# Side-chain swaps in a nanobody against a DUF2268 domain-containing protein

The target was a DUF2268 domain-containing protein from the Patescibacteria group: MKIKLNKQLDKEVYSAFRESVFGGADFGKKIRDDHPGITKENHIEYIDTFYKTHEQELLNTLEDTKKCFSEIKEALFTELSKYFGRDFSKENYTCYLSIFDCNPRYIETKTFQVYYKRPHHLRKEVIAHELTHFAFYDFCYSIGIKDSKALWELSEIFNVIFLNLPSIHNAIGAEELLFYPDLKEKLEAIKLIWEKQLGAKEFVMESVKYLESR

The starting binder was a nanobody (VHH) of 124 residues: EVQLLESGGGEVQPGGSLRLSCAASGFTFSESALSWYRQAPGKQREWVSTIQSPGSTDYAESVKGRFTISRDNAKNTLYLQMSSLRAEDTAVYYCATFVLSGRRYGIYFFQLYWGQGTLVTVKP

Structure prediction before any mutation:
């Protein structure tokens, strides 16, 4: 996985989130609280200056993020490759640090951003979470499954099941929780399908079919 | 089931005008920021313009004064009015939006969705 800085991408993230509200969370306010003095009019110069004046902190966090990945890499890719029957360690994943806590994901380019002030253990959890989503979607698309509400629900449920496998859980050092109460009954049903020990294709197809019927 | 469907592309002479549309579904359109990107042959995809939920707009320097982004929340439709078109505006144009795709302990995750694109060709 490439782990890099991209200040141009942060300029685009600012533009995408500067007035966004999702589920009662005001991301424009969050950005302004984290970055006092940023405005629509100055954000390009603000971000350029921030990267320049915080260069050493950003570079130190970049190296620590490489350590986050190295701590989970073997366990995560061993289990993903075993389950999906392909070597995901050869995929071109990209992690960019961000100066904004907005956590964008770009499925087509296998790219995501991680907030630079996030603690080491939480960056490790986010990396595992995002890489598992990429592997899951890559597999589902490869067998002809299209985007849907059911596929999104399964992607969240799969992360709860898969990231709690003993080797991955031990490498992360934390339990993956279901953060969507409305998916609780669906999670229990999908766990029963998982316990059948089907192949990945059969698991995904049976699970999507169940979720579509709901 | 986020869907973004661009239309309105075509061939145009230099100095001409086109209006692109993006029909959107599968997310709360009225609460989302929406963007146009473009990709010329052999180049990286580049940002063109963004319109915020309240209606505030941003433009790339290369299109300022020539392109106008707008939205119709009642129709779930994003627009790009292009005028004074130049040969360098030739590209596939994509609409895009971030959609909430997950959360973890107050950490919010967003996935960027793209349309299939519509081709704009400005004849030399």
């Amino acid at each position: 996985m490439k782990i890099k800085l991209n200040k141009q991408l942060d300029k685009e993230v600012y533009s995408a989130f500067r007035e966004s509200v999702f589920g009662g969370a005001d991301f424009g306010k969050k950005i302004r609280d984290d970055h006092p003095g940023i405005t629509k009019e100055n954000h390009i110069e603000y971000i350029d200056t921030f990267y320049k004046t915080h260069e050493q902190e950003l570079l130190n966090t970049l190296e620590d993020t490489k350590k986050c990945f190295s701590e989970i890499k073997e366990a995560l890719f061993t289990e993903l490759s075993k389950y999906f029957g392909r070597d995901f360690s050869k995929e071109n994943y990209t992690c960019y640090l961000s100066i904004f806590d907005c956590n964008p994901r770009y499925i087509e380019t296998k790219t995501f951003q991680v907030y630079y002030k996030r603690p080491h253990h939480l960056r490790k959890e986010v990396i595992a979470h995002e890489l598992t989503h990429f592997a899951f979607y890559d597999f589902c698309y490869s067998i002809g499954i299209k985007d849907s509400k059911a596929l999104w629900e399964l992607s969240e449920i799969f992360n709860v099941i898969f990231l709690n496998l003993p080797s991955i859980h031990n490498a992360i050092g934390a339990e993956e929780l279901l953060f969507y109460p409305d998916l609780k009954e669906k999670l229990e049903a999908i766990k029963l399908i998982w316990e059948k020990q089907l192949g990945a294709k059969e698991f995904v197809m049976e699970s999507v079919k169940y979720l579509e019927s709901r | 089931e986020v869907q973004l469907l661009e239309s309105g592309g075509g061939e145009v002479q230099p100095g001409g005008s086109l209006r692109l549309s993006c029909a959107a579904s599968g997310f709360t359109f009225s609460e989302s920021a929406l963007s146009w990107y473009r990709q010329a042959p052999g180049k990286q995809r580049e940002w063109v313009s963004t319109i915020q939920s309240p209606g505030s707009t941003d433009y790339a320097e290369s299109v300022k004064g020539r392109f106008t982004i707008s939205r119709d929340n009642a129709k779930n439709t994003l627009y790009l009015q292009m005028s004074s078109l130049r040969a360098e505006d030739t590209a596939v144009y994509y609409c895009a939006t971030f959609v909430l795709s997950g959360r973890r302990y107050g950490i919010y995750f967003f996935q960027l969705y793209w349309g299939q694109g519509t081709l704009v060709t400005v004849k030399p």

Every structure and outcome described here was computed, and none was measured. Residues are numbered sequentially along each chain, not by an antibody convention.

The site had two main parts. The binder's CDR2 loop lay against a polar patch formed by target S15, R18, E19 and K40. Its long CDR3 loop ran along the target segment from N103 to I107, which includes a short strand. On the way it met the target's aromatic F17, F22 and F27, a target helix bearing E125, V126, H129 and E130, and a target loop spanning E176 to Y180. Each mutant was made from the current lead, the best design up to that point, and compared with it.

Mutant 1. The swap L112→T altered a CDR3 leucine that had rested against target Y106 and shared a backbone hydrogen bond with target R105. The result was a large loss of predicted affinity, and the starting design remained the current lead. The mutant could not be placed on the target with confidence. Threonine offers the same backbone groups as leucine, so the likelier cause lay in its shorter, more polar side chain, which would cover a tyrosine ring less well.

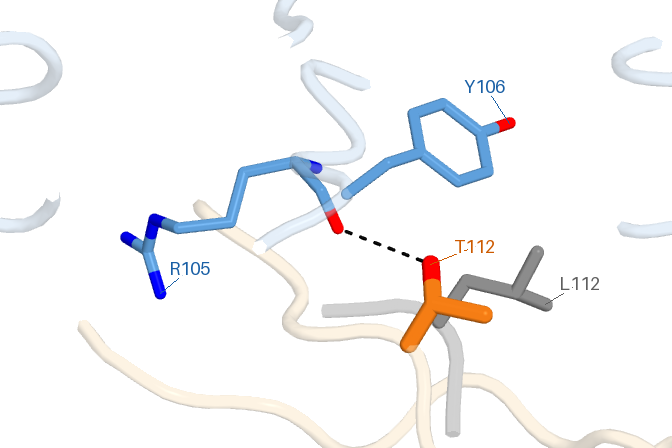
Binder swap L112→T is shown with target R105 and Y106, with the old side chain in gray, the new one in orange and target residues in blue. Only one of the repeated predictions is pictured each time, with dashes for its possible hydrogen bonds; the discussion ignores those that don't recur across predictions.

Mutant 2. The swap F98→I replaced a CDR3 phenylalanine that had nestled among target A16, F17, P104 and Y106. The mutant was classed as strongly affinity-lowering in the prediction and was set aside. No reliable bound structure emerged. Isoleucine is hydrophobic too, but it branches close to the backbone and probably could not span the space between target helix and strand as a flat ring did.

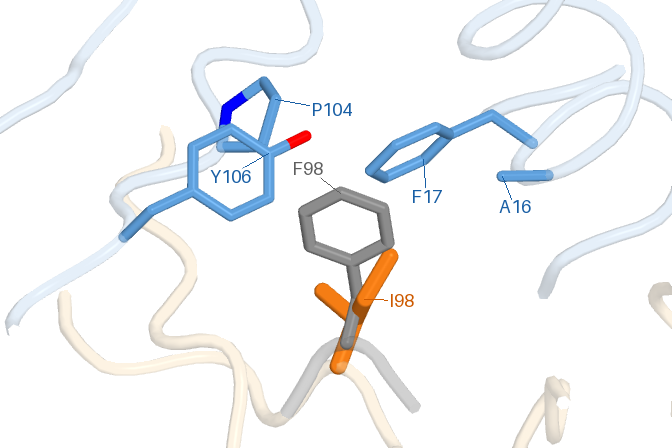
Binder swap F98→I is shown with target A16, F17, P104 and Y106.

Mutant 3. In CDR2, S56→Y changed a serine that had hydrogen-bonded to target R18 and E19. By the model's reckoning, this was a far weaker binder than the current lead. Its position on the target was uncertain. Tyrosine retains a hydroxyl but holds it much farther from the backbone, so it may have overshot the serine's partners.

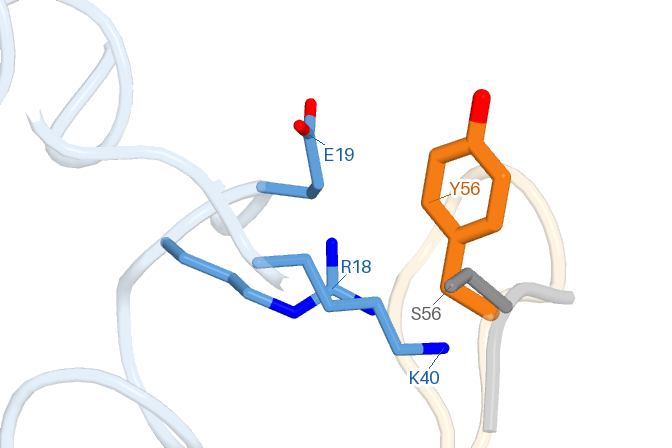
Binder swap S56→Y is shown with target R18, E19 and K40.

Mutant 4. Two CDR3 swaps were combined, F98→W and Y108→V. Binder F98 had touched target A16, F17, P104 and Y106, while binder Y108 had lain against target A25 and F27 and hydrogen-bonded through its backbone to target N103. According to the structural model, the pair decreased binding, and neither swap was kept. The new contacts could not be assigned. Enlarging one ring and removing the other could each have disturbed the packing, and this mutant did not separate the two effects.

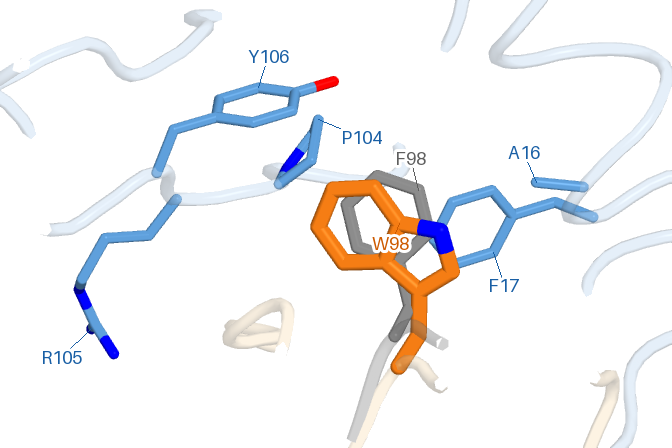
Binder swap F98→W is shown with target A16, F17, P104, R105 and Y106.

Mutant 5. The swap R104→W replaced a CDR3 arginine that had formed salt bridges with target E125 and E176 and leaned on target E125 and F179. The predicted outcome was a complex of about the same stability, so the current lead stood. The tryptophan lay against target E125, V126 and E176 and hydrogen-bonded to the last of these, while binder F109 lost contact with target H129. Either the new packing offset the lost salt bridges, or those bridges had contributed little.

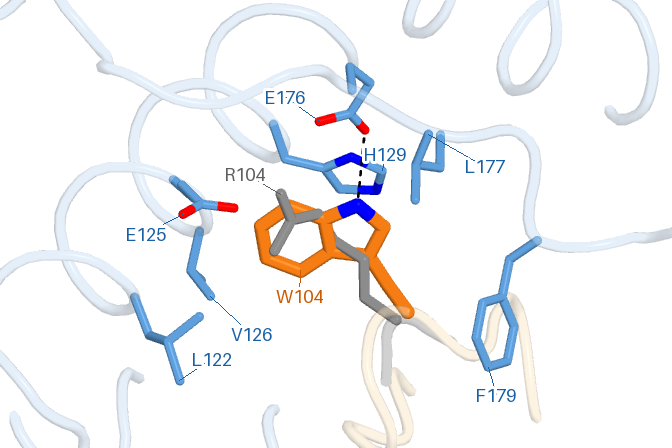
Binder swap R104→W is shown with target residues including E125, V126, H129, E176 and F179.

Mutant 6. The swap G102→L added a side chain to a CDR3 glycine whose backbone had hydrogen-bonded to target Y180. With leucine in place, the binder was predicted to underperform the current lead by a wide margin. The calculation gave no dependable arrangement of the two proteins. Glycine fits tight spaces and adopts backbone angles that other residues resist, and the loop may have relied on either property.

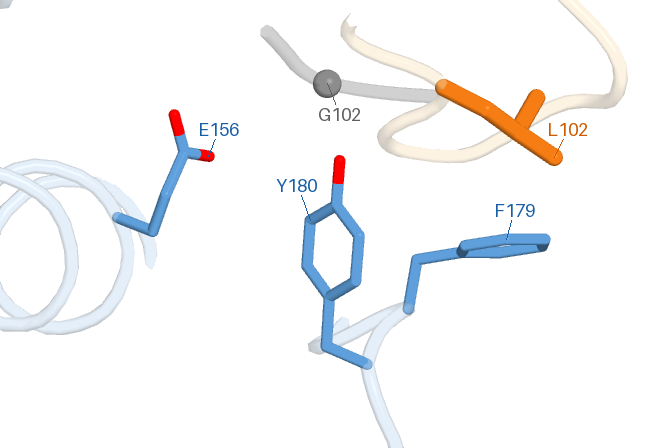
Binder swap G102→L is shown with target E156, F179 and Y180.

Mutant 7. The swap S56→A put alanine in place of the CDR2 serine that had bonded to target R18 and E19. Predicted affinity fell steeply, and the swap was dropped. No trustworthy complex was available to inspect. Since alanine is essentially serine without its hydroxyl, crowding was an unlikely cause. Taken with the tyrosine mutant, this suggested that the position needed a hydrogen-bonding group close to the backbone.

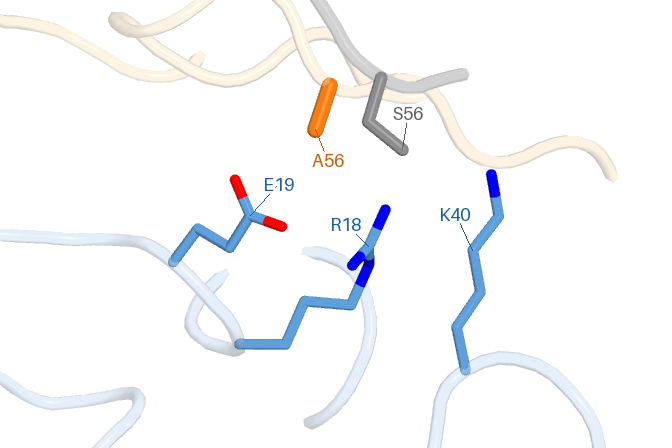
Binder swap S56→A is shown with target R18, E19 and K40.

Mutant 8. The swaps F98→V and F109→W changed two CDR3 phenylalanines. The first had sat among target A16, F17, P104 and Y106, and the second among target N103, V126, H129 and E130. The prediction marked the pair as strongly affinity-lowering, and the current lead was retained. The binding geometry was left unresolved. Valine may have left a gap and tryptophan may have crowded its neighbors, but their shares of the loss could not be told from this mutant.

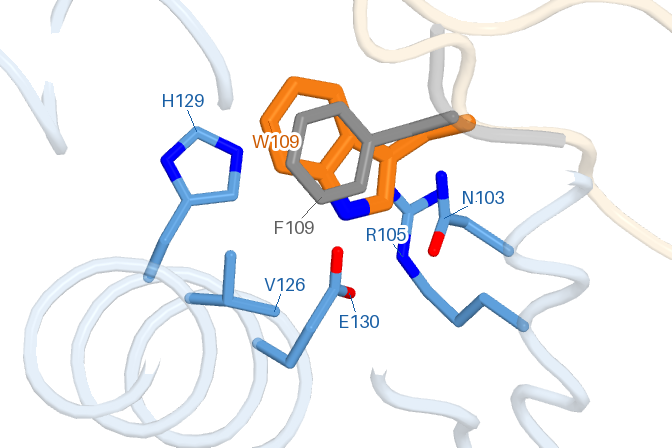
Binder swap F109→W is shown with target N103, R105, V126, H129 and E130.

Mutant 9. The swaps R104→N and Y105→T changed adjacent CDR3 residues. The arginine had formed salt bridges with target E125 and E176 and touched target F179, and the tyrosine had lain on target L177 and F179. As the model reckoned it, this was a stronger binder than the current lead, and both swaps were carried forward. Binder N104 hydrogen-bonded to target E176, whereas binder T105 made no lasting contact. Elsewhere, binder I107 gained packing against target V126, and binder R103 lost its backbone hydrogen bond to target Y180. These contacts did not readily explain the gain. Smaller residues may have let the loop settle more comfortably, but neither swap could be credited alone.

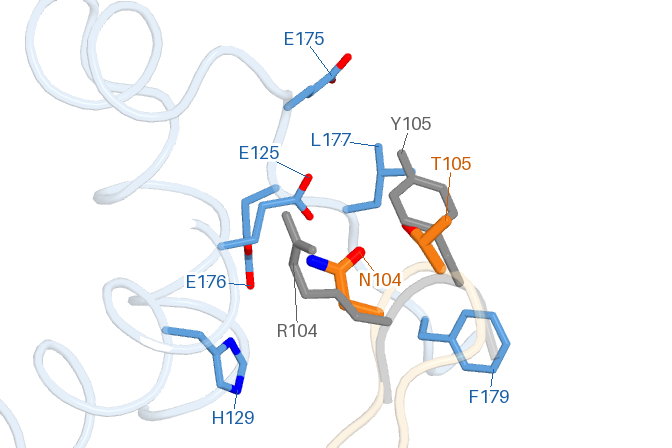
Binder swaps R104→N and Y105→T are shown with target residues including E125, E176, L177 and F179.

Mutant 10. The swap F109→R placed a positive charge where the CDR3 ring had touched target N103, V126, H129 and E130. In the structural model, it greatly decreased binding, and it was not kept. No convincing bound arrangement was found. Although target E130 offered a possible charge partner, arginine probably could not reproduce the ring's packing, and it may also have been repelled by target R105.

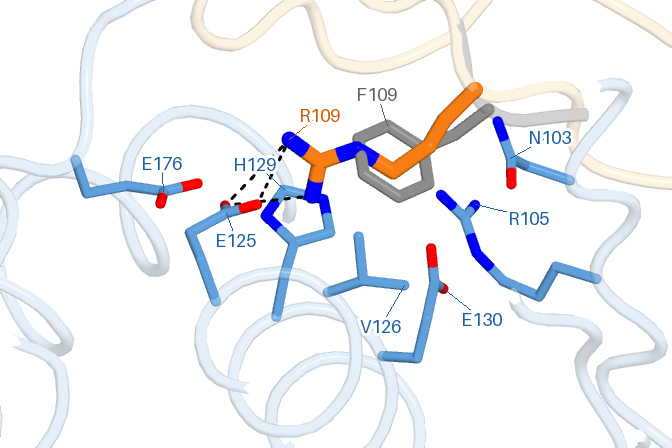
Binder swap F109→R is shown with target residues including N103, R105, V126, H129 and E130.

Mutant 11. In CDR2, P54→S replaced a proline that had rested against target E19. The computed outcome was a more stable complex, and this mutant, which also carried N104 and T105, became the current lead. The serine hydrogen-bonded to target E19. Proline has no hydrogen-bond donor, so serine probably made a better partner for the carboxylate, and freeing the backbone from the proline ring may also have helped.

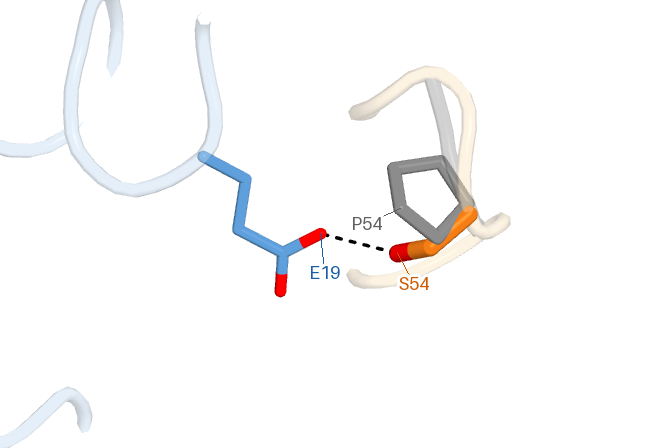
Binder swap P54→S is shown with target E19.

Mutant 12. The swap G102→I changed the CDR3 glycine whose backbone had bonded to target Y180. With isoleucine in place, the binder fell far short of the current lead in the prediction. Yet the backbone bond survived, and the new side chain touched target F179 and Y180, so the contacts did not account for the loss. As with leucine, a bulky residue may have strained a loop shape that suited glycine.

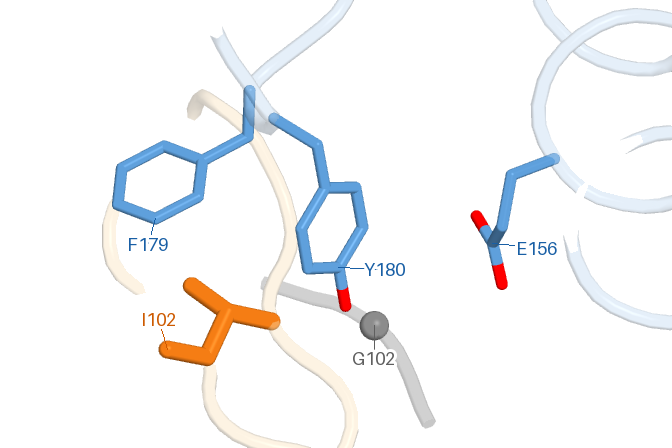
Binder swap G102→I is shown with target E156, F179 and Y180.

Mutant 13. The CDR3 swaps N104→W and F109→D were made together. In the current lead, the asparagine had only grazed target E125, E176 and L177, while the phenylalanine had fitted against target N103, V126, H129 and E130. The pair brought a loss of predicted affinity and was discarded. The tryptophan lay against target E125, V126 and H129 and hydrogen-bonded to that histidine. The aspartate touched target N103 and formed a salt bridge with target R105, but sat near the like charge of target E130. Binder I107 also lost contact with target V126. Because tryptophan at binder position 104 had been tolerated earlier, charge repulsion and lost packing at position 109 were plausible causes. That earlier comparison was against arginine, however, so giving up asparagine may have cost something too.

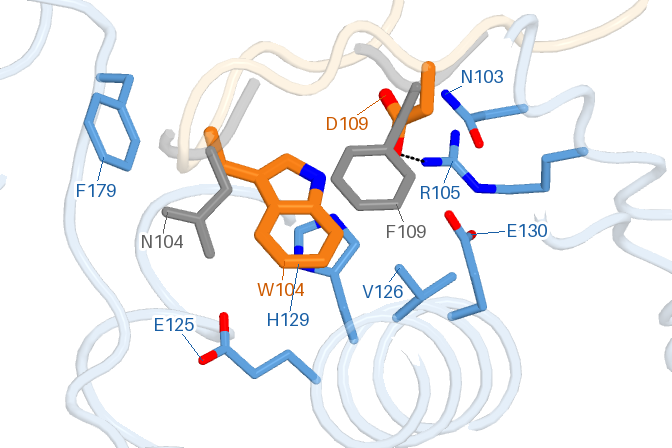
Binder swaps N104→W and F109→D are shown with target residues including N103, R105, E125, V126, H129 and E130.

Mutant 14. The swap F98→V was made alone, at the CDR3 ring that had bridged target A16, F17, P104 and Y106. It was computed to be strongly affinity-lowering, and the current lead was unchanged. Of those partners, valine reached only target F17. Binder F109 lost contact with target N103, while binder F110 gained contact with target C102 and P104, and binder N104 hydrogen-bonded to the backbone of target L177. These adjustments apparently could not make up for an underfilled hydrophobic site, a reading that also fitted the isoleucine swap at this position.

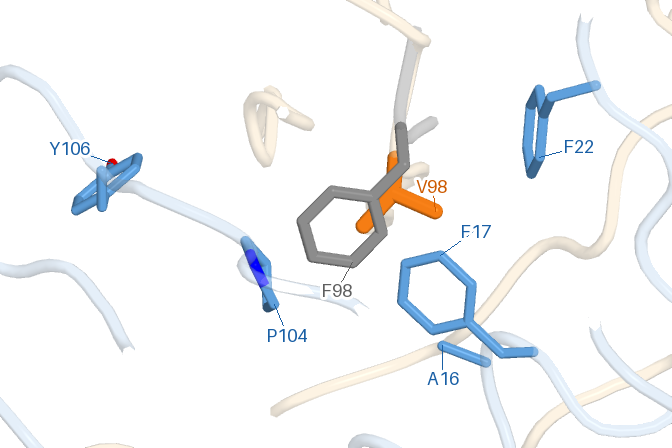
Binder swap F98→V is shown with target A16, F17, F22, P104 and Y106.

Mutant 15. The swaps F98→W and G102→L enlarged two CDR3 residues, the ring among target A16, F17, P104 and Y106 and the glycine bonded to target Y180. The model judged this a much weaker binder than the current lead. Tryptophan kept the phenylalanine's partners, and leucine kept the backbone bond while touching target E156 and Y180. Binder framework residue W114 lost a hydrogen bond to target E108, a modest change for so large an effect. G102→L alone had been very damaging in the starting design and may have been so again, although a cost from the larger ring could not be excluded.

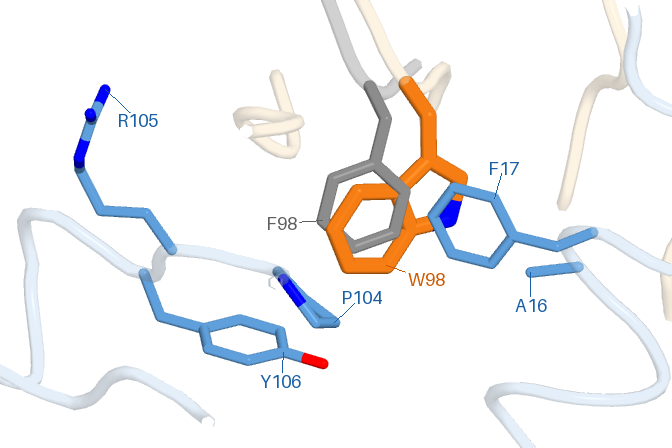
Binder swap F98→W is shown with target A16, F17, P104, R105 and Y106.

Mutant 16. The swaps S56→K and D58→L were combined in CDR2. The serine had hydrogen-bonded to target R18, and the aspartate had formed a salt bridge with the same arginine and touched target S15. According to the structural model, the pair sharply decreased binding, and it was not adopted. The mutant had no well-defined position on the target. Lysine would bring a like charge toward target R18, and leucine would remove that residue's charge partner, so either swap or both could have been responsible.

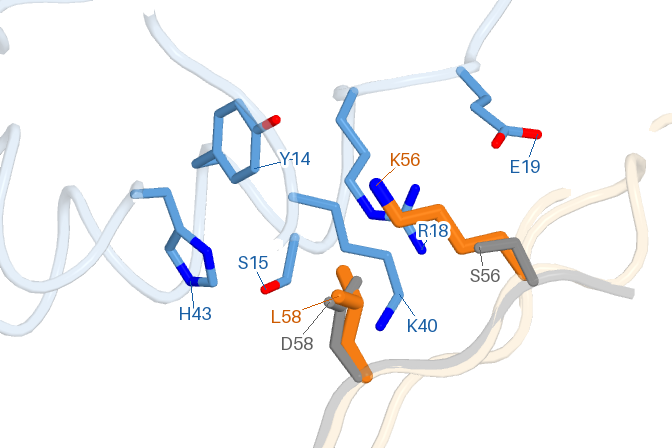
Binder swaps S56→K and D58→L are shown laid onto the earlier design's pose, with target Y14, S15, R18, E19, K40 and H43.

The best design overall was mutant 11, carrying P54→S, R104→N and Y105→T: EVQLLESGGGEVQPGGSLRLSCAASGFTFSESALSWYRQAPGKQREWVSTIQSSGSTDYAESVKGRFTISRDNAKNTLYLQMSSLRAEDTAVYYCATFVLSGRNTGIYFFQLYWGQGTLVTVKP

It was predicted to bind far better than the starting design, and its interface was modelled with moderate confidence.

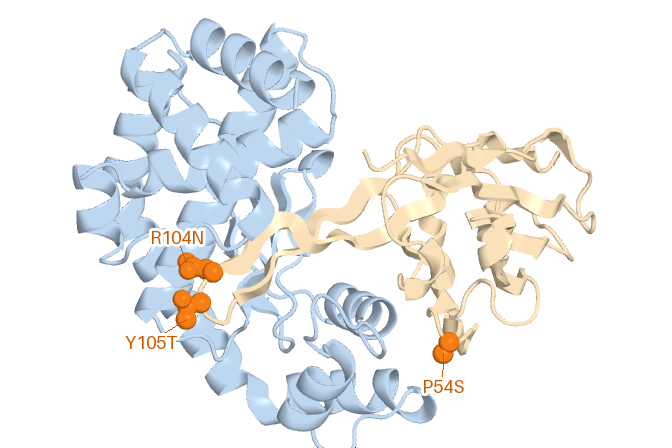
The whole final complex is shown with the target in pale blue, the binder in pale orange and the side chains that differ from the start as orange spheres.

Against this target, the predictions favored a CDR3 with closely fitted hydrophobic side chains. Phenylalanine was preferred at binder position 98, between the target's A16 and F17 and its P104 and Y106, where smaller branched residues fared badly. Leucine was preferred to threonine at binder position 112, beside target Y106. Every mutant that gave up binder F109 lost ground, although only arginine was tested there alone. Binder Y108 and F110 also lay against the target's aromatic residues, but their individual contributions were not isolated.

Elsewhere the predictions favored compact residues. In CDR3 these were glycine at 102 and the pairing of asparagine at 104 with threonine at 105, and salt bridges from position 104 appeared dispensable. In CDR2 they were serines at 54 and 56, hydrogen-bonded to target E19 and R18, with binder D58 retained opposite that arginine. The changes to avoid, on this computed evidence, were shrinking the ring at 98, placing a charge at 109, adding bulk at 102, and removing or displacing the hydroxyl at 56.